The target, ribonuclease VapC from Campylobacterota (possibly one domain of the protein): MILLDTNILIQILKGDKITTDKVESLPESIAISSISAMELYYGAFNKKEVRKIEKFISLFEIIHLSREISTKSIKLIQTYAKSHNLDIPDSLIASTAIVNRCKLLTYNVRDFKYIDGIELS

The starting binder, a 124-residue nanobody: QVQLQESGGGLVQTGGSLRLSCKASGRTSNLAAMAWSRQAPGKQREFVASISLIEDDTYYSGSVKGRFTVSRDNAKETVYLQMNDLKPEDSAVYYCAARGPSSRGRGLEGYGYWGRGTQVTVSS

Backbone model:
Amino acid sequence: MILLDTNILIQILKGDKITTDKVESLPESIAISSISAMELYYGAFNKKEVRKIEKFISLFEIIHLSREISTKSIKLIQTYAKSHNLDIPDSLIASTAIVNRCKLLTYNVRDFKYIDGIELS
Amino acid sequence: QVQLQESGGGLVQTGGSLRLSCKASGRTSNLAAMAWSRQAPGKQREFVASISLIEDDTYYSGSVKGRFTVSRDNAKETVYLQMNDLKPEDSAVYYCAARGPSSRGRGLEGYGYWGRGTQVTVSS
């Protein structure tokens, strides 16, 4: 299973063919974190865009937060926030991938590659 | 790192037109909206116009609506501001701004990337 980071989803929403073709060609099942769903809605330009995002999100399996994901994220923040500027959304996305044994697909590899236990696609 | 570069400013007479451009470069994959603001000497920076990079929806400040048009080039992460029927009150430094998904979806507060600005001067 491959977890898509928020920047991948934004590129698809913007109509980037390279990103869309890459995701459609993936041999594994795809999912998104509830954090990425929340980021898309939070950043929506207006209510029309919220409706587009809703239809778009419906295409993906959402991996919801859990006690295990929350516990992992606390540890990741404790370990990496001051050394690597890991922020709360990225810690929750990374923890979702680690706990669910997903590969993370992202255009921001530098923001995740230092995290112990992460597997990048 | 996103870099924004404005161009197209200059001196124009009242009633004239200018077209500003802003090109985004660098890590643009997270960008979901772009905006124009302006700041006249001794005044606060004010919102001018914004555009979604997803749906191309636009917003305008009341002072420019009907005279200014924001648009974009889908292929190149470039945003334009066509300014028509210019007035002396439009004289300002015009700034391009951009934001991603974690930013607020309204106003200038959510814009984390800013250009250096381009001067527009409208003579009487």

Residues are numbered sequentially along each chain, not by an antibody scheme. All the structures and binding effects here are computed predictions, not bench measurements.

The site is mostly helical. The nanobody's CDR1 lies along target Asn7, Gln11, Lys14 and Tyr107. CDR2 gathers around the target's loop residue Phe45 and meets Asn46, Lys48, Glu49 and Lys52, as well as Leu13 and Lys14. CDR3 reaches target Ile10, Glu39 and Gly43. The starting binder is the best design so far until a candidate displaces it.

## Candidate 1: D57N and S102I

Together, D57N in CDR2 and S102I in CDR3 underperform badly in silico. Binder Asp57 normally rests against target Phe45, hydrogen-bonds to Asn46 and forms a salt bridge with Lys48, while binder Ser102 hydrogen-bonds to target Glu39. Asparagine lacks the charge for the bridge, and isoleucine lacks the hydroxyl for the hydrogen bond. Either loss could matter, but the variant cannot be placed reliably on the target. Neither edit is kept.

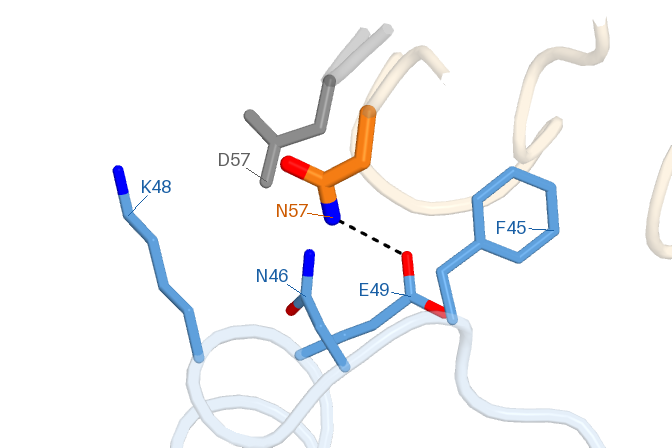
D57N, with the old side chain in gray, the new one in orange, and target Phe45, Asn46, Lys48 and Glu49 in blue. In every panel, a dashed line is a polar contact in that particular model; the text counts only contacts that most of the models share.

## Candidate 2: D57R

D57R on its own is expected to hurt binding severely, and it yields no trustworthy complex. It replaces the binder's carboxylate beside target Lys48 with a long, positive side chain. A plausible reading is that repulsion replaces the salt bridge, so Asp57 stays.

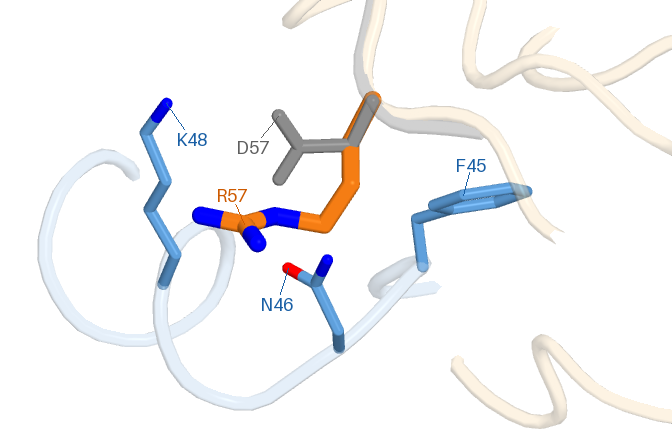
D57R laid onto the earlier design's pose, with target Phe45, Asn46 and Lys48.

## Candidate 3: G105I

With G105I in CDR3, the nanobody is expected to be a weaker binder. Neither glycine nor isoleucine touches the target consistently here, yet binder Ser102 loses its hydrogen bond to target Glu39. A branched side chain may restrict a loop that relies on glycine's flexibility. The edit is dropped.

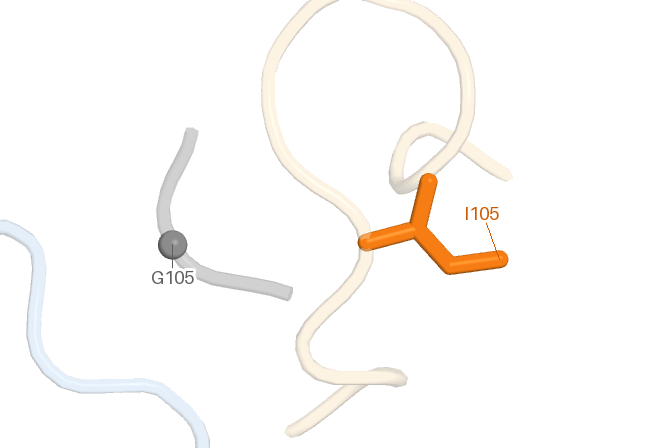
G105I with the old binder laid onto the new pose, and no target residue near enough to draw.

## Candidate 4: L53A

L53A in CDR2 underperforms by a wide margin in silico. Binder Leu53 lies against target Lys14, whose long carbon chain makes a reasonable partner for a hydrophobic residue. Alanine probably cannot reach it, though the variant's placement is too uncertain to confirm that. Leucine is retained.

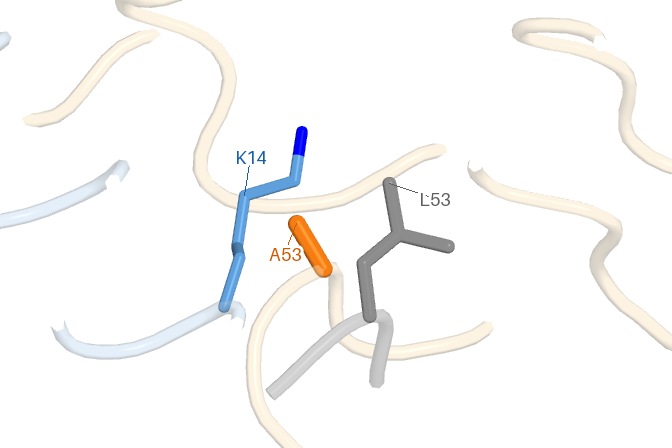
L53A beside target Lys14.

## Candidate 5: L31D

L31D in CDR1 is expected to give a much weaker binder. Binder Leu31 hydrogen-bonds to target Lys14 through its backbone, which aspartate could also do in principle. The old contact therefore does not explain the result, and no dependable new pose emerges. The leucine side chain may help hold CDR1 in shape, and it stays.

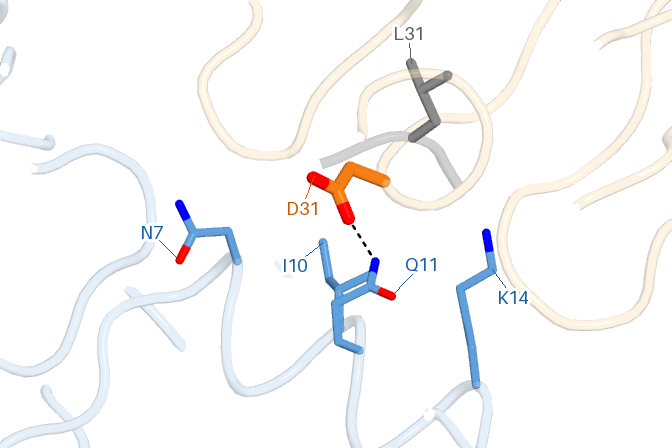
L31D among target Asn7, Ile10, Gln11 and Lys14.

## Candidate 6: S29R and I51P

Combining S29R in CDR1 with I51P in CDR2 is expected to hurt greatly. Binder Ser29 sits against target Gln11 and Tyr107, and binder Ile51 only grazes target Phe45. Arginine could crowd the first spot, while proline removes a backbone NH and could distort the strand entering CDR2. The binding mode becomes uncertain and the two effects cannot be separated. Both edits are discarded.

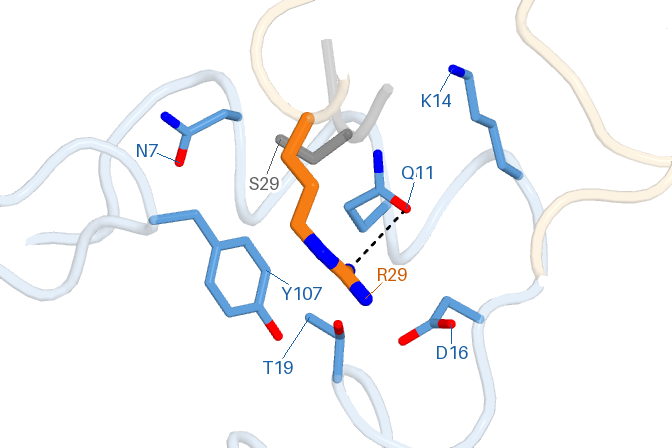
S29R with target Asn7, Gln11, Lys14, Asp16, Thr19 and Tyr107.

## Candidate 7: S52N

In silico, S52N in CDR2 underperforms sharply. Binder Ser52 tucks against target Phe45 while hydrogen-bonding to Glu49. Asparagine can hydrogen-bond too, so the trouble may be its extra bulk or different geometry. The model offers no convincing arrangement in which to check this, and serine remains.

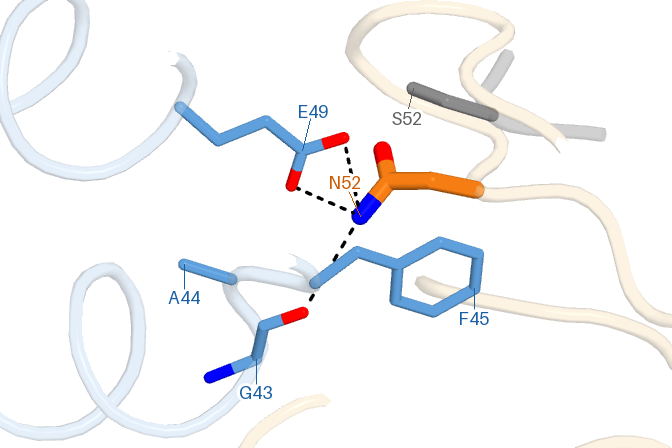
S52N near target Gly43, Ala44, Phe45 and Glu49.

## Candidate 8: S29N

S29N performs about level with the best design so far in silico. Binder Asn29 leans on target Gln11 and Tyr107 just as serine does, so this position seems to accept a modestly larger polar residue. The salt bridge from framework Glu77 to target Lys14 disappears with no clear net cost. The edit is not carried forward.

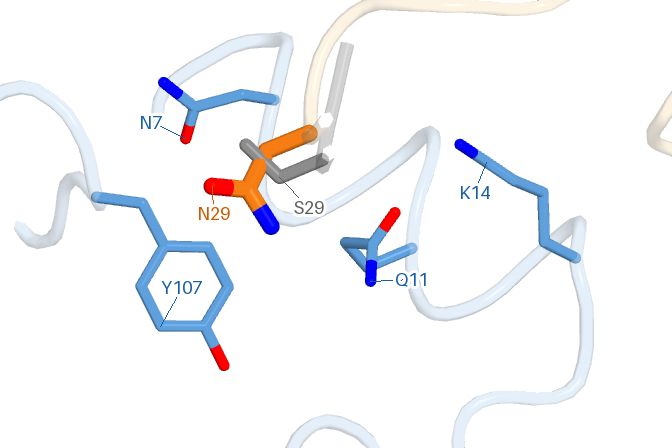
S29N with target Asn7, Gln11, Lys14 and Tyr107.

## Candidate 9: S102R

S102R is expected to make a much stronger binder. Where binder Ser102 only hydrogen-bonds to target Glu39, arginine lies along Glu39 and Pro89 and forms salt bridges with Glu39, Asp87 and Asp90. Its long reach and broad, positive guanidinium group appear well matched to this acidic cluster.

Elsewhere, framework Asn74 gains a hydrogen bond to the backbone of target Lys14, while the bridge from binder Glu77 to that lysine is lost. This candidate becomes the best design so far.

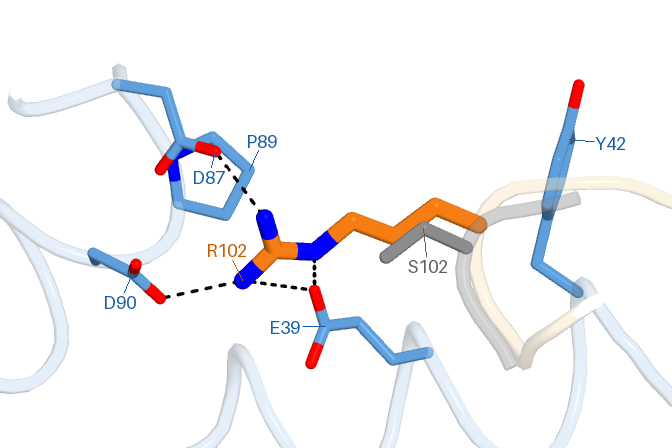
S102R with target Glu39, Tyr42, Asp87, Pro89 and Asp90.

## Candidate 10: I54V

Applied to the Arg102 design, I54V in CDR2 is expected to hurt. Binder Val54 keeps isoleucine's contacts with target Leu13, Glu49 and Lys52, and its backbone hydrogen-bonds to Lys52. The contacts alone do not account for the decline, but being one carbon smaller, valine may fill the space less snugly. Ile54 stays.

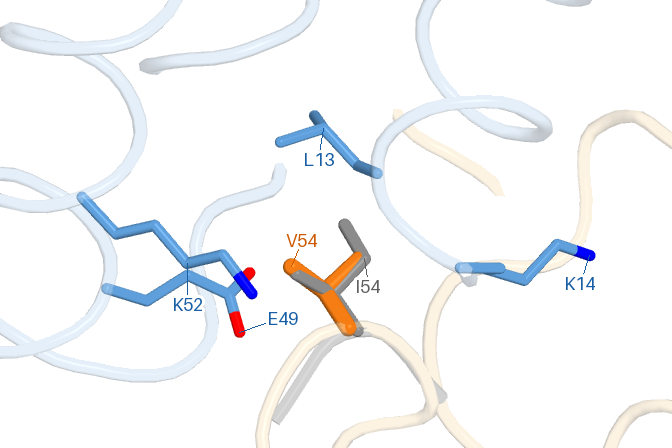
I54V among target Leu13, Lys14, Glu49 and Lys52.

## Candidate 11: E55Q

E55Q in CDR2 is expected to leave binding roughly unchanged. Binder Glu55 rests on target Lys52 and forms a salt bridge with it. Neutral glutamine instead hydrogen-bonds to target Asn46 and settles against Lys48 and Glu49. The new contacts seem to make up for the old, and the design keeps Glu55.

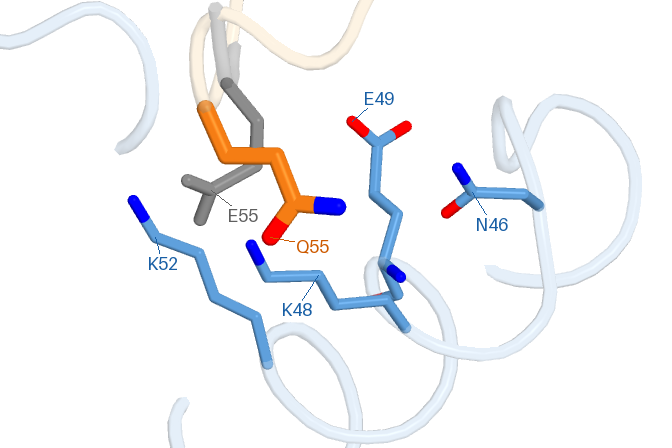
E55Q with target Asn46, Lys48, Glu49 and Lys52.

## Candidate 12: R102N

R102N underperforms heavily in silico. Binder Asn102 still touches target Glu39, but the Pro89 contact and the salt bridges to Glu39, Asp87 and Asp90 vanish. So does the hydrogen bond from binder Asn74 to the target's Lys14 backbone. This suggests that polarity alone is insufficient here without length and positive charge. Arg102 is kept.

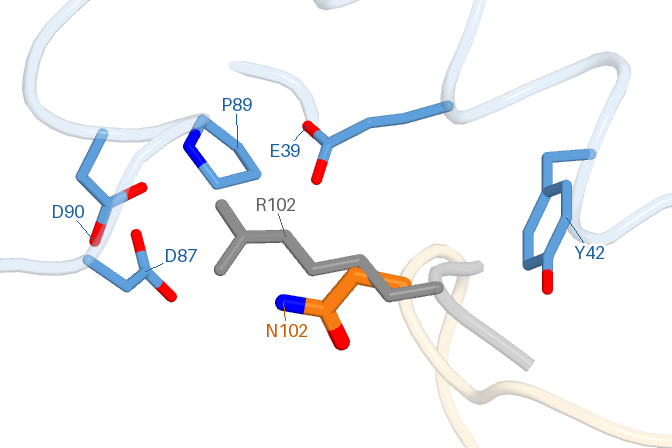
R102N with target Glu39, Tyr42, Asp87, Pro89 and Asp90.

## Candidate 13: R104S

R104S in CDR3 outperforms the best design so far in silico and takes its place. Both arginine and serine at binder position 104 lie against target Tyr42, so the contacts give no clear explanation. Arginine makes no salt bridge with the target here, and a small residue may supply the same contact with less flexible bulk to accommodate.

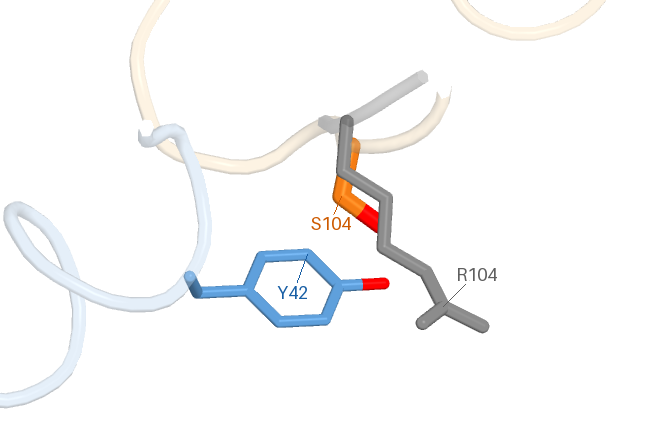
R104S beside target Tyr42.

## Candidate 14: L53W and R102K

The pairing of L53W and R102K is expected to produce a far weaker binder. Binder Lys102 still touches target Glu39 and Pro89 and bridges to Asp87 and Asp90, but it loses the salt bridge to Glu39. Binder Trp53 still meets target Lys14, yet the backbones of binder Thr28 and Leu31 no longer hydrogen-bond to that lysine. The backbone of binder Ser29 picks up a bond to target Gln11.

The bulky indole may disturb Lys14, and lysine's compact amine may span the acidic cluster less well than guanidinium. Neither edit is tested alone, so the cost cannot be assigned, and both are dropped.

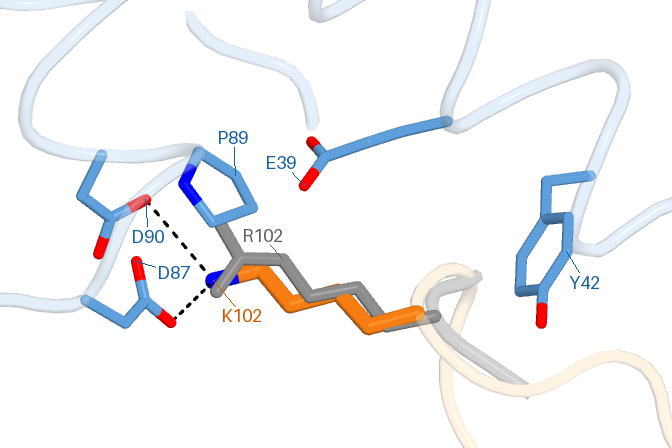
R102K with target Glu39, Tyr42, Asp87, Pro89 and Asp90.

## Candidate 15: I54Q

I54Q is expected to hurt substantially. Binder Gln54 keeps contact with target Leu13 and hydrogen-bonds to the backbone of Leu40, but gives up Glu49 and Lys52. Binder Asp57 leaves target Phe45 and ends up against the similarly charged Glu49, and binder Pro101 loses its backbone hydrogen bond with target Gly43. Framework Arg72 does gain a bond to the target's Lys14 backbone.

Taken with the valine result, this suggests that position 54 needs enough hydrophobic bulk to seat CDR2. Isoleucine is retained.

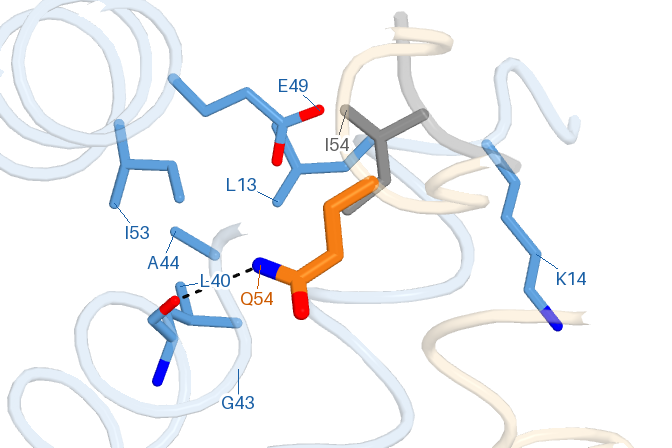
I54Q among target Leu13, Lys14, Leu40, Gly43, Ala44, Glu49 and Ile53.

## Candidate 16: A32M and G110A

A32M in CDR1 and G110A in CDR3 are together expected to help, and they become part of the best design so far. Binder Ala32 has no persistent target contact, whereas methionine reaches target Ile10 and Gly43, a nonpolar surface suited to its flexible side chain. Binder position 110 makes no lasting contact as either glycine or alanine.

Binder Ser104 gains a hydrogen bond to the backbone of target Tyr42, while those from binder Tyr59 to target Asn46 and from binder Pro101 to target Gly43 are lost. Met32 may fill a gap and Ala110 may steady the loop, but neither can be credited separately.

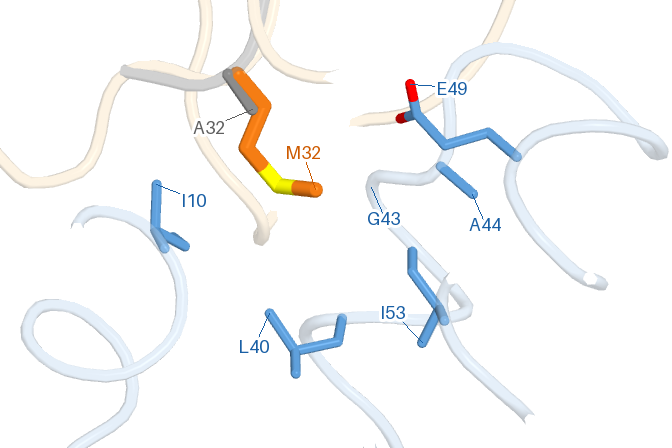
A32M with target Ile10, Leu40, Gly43, Ala44, Glu49 and Ile53.

## Candidate 17: T58K

T58K in CDR2 is expected to make little difference. Threonine and lysine at binder position 58 both just brush target Phe45, which suggests the side chain points largely away from the interface. Neighbouring Tyr59 regains its hydrogen bond to target Asn46 without an evident benefit. The edit is not adopted.

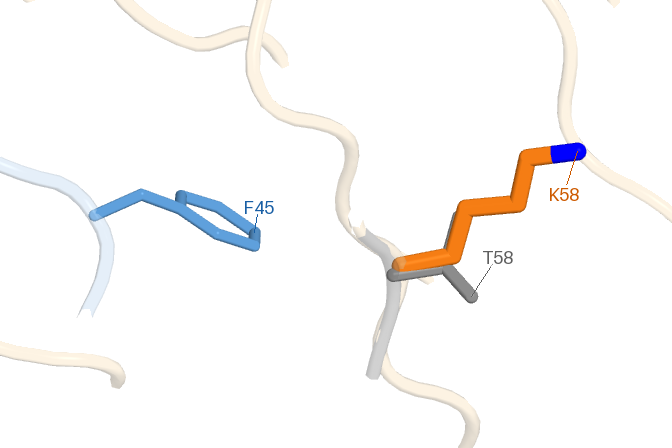
T58K near target Phe45.

## The resulting design

The overall best is candidate 16, carrying A32M, S102R, R104S and G110A. It far outperforms the starting nanobody in silico, and its interface is predicted with confidence.

Its sequence: QVQLQESGGGLVQTGGSLRLSCKASGRTSNLMAMAWSRQAPGKQREFVASISLIEDDTYYSGSVKGRFTVSRDNAKETVYLQMNDLKPEDSAVYYCAARGPRSSGRGLEAYGYWGRGTQVTVSS

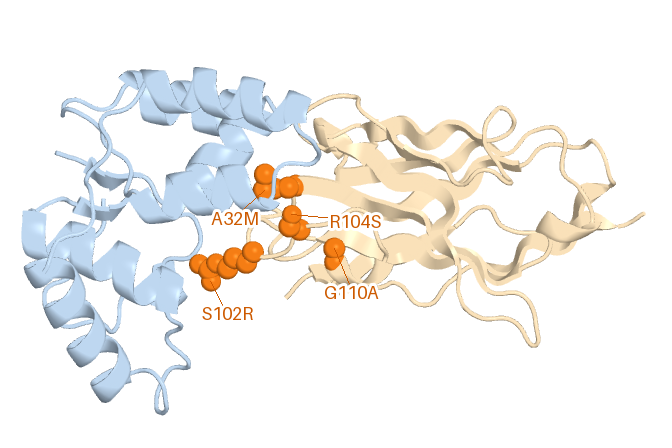
The whole final complex, with the target in pale blue, the binder in pale orange and the side chains that differ from the start as orange spheres.

## What this target wants

The predictions most clearly favor a long, positive side chain at binder position 102, with arginine engaging target Glu39, Asp87 and Asp90. Nearby, they prefer serine to arginine at 104, against target Tyr42, and glycine to isoleucine at 105.

Around target Phe45, they favor a small hydroxyl residue at binder position 52 for Glu49 and an acidic residue at 57 for Lys48. They also favor medium-sized hydrophobic side chains: Leu53 against target Lys14, Ile54 against target Leu13, and Leu31, whose backbone joins that of Thr28 in holding Lys14. Met32 over target Ile10 and Gly43 is favored too, though only tested alongside Ala110. Binder positions 29, 55 and 58 tolerate asparagine, glutamine and lysine respectively, with no predicted gain.

The predictions argue against a short, neutral residue at 102, reversing the charge at 57, enlarging 52, shrinking 53 or 54, and putting a polar or charged residue at 54 or 31.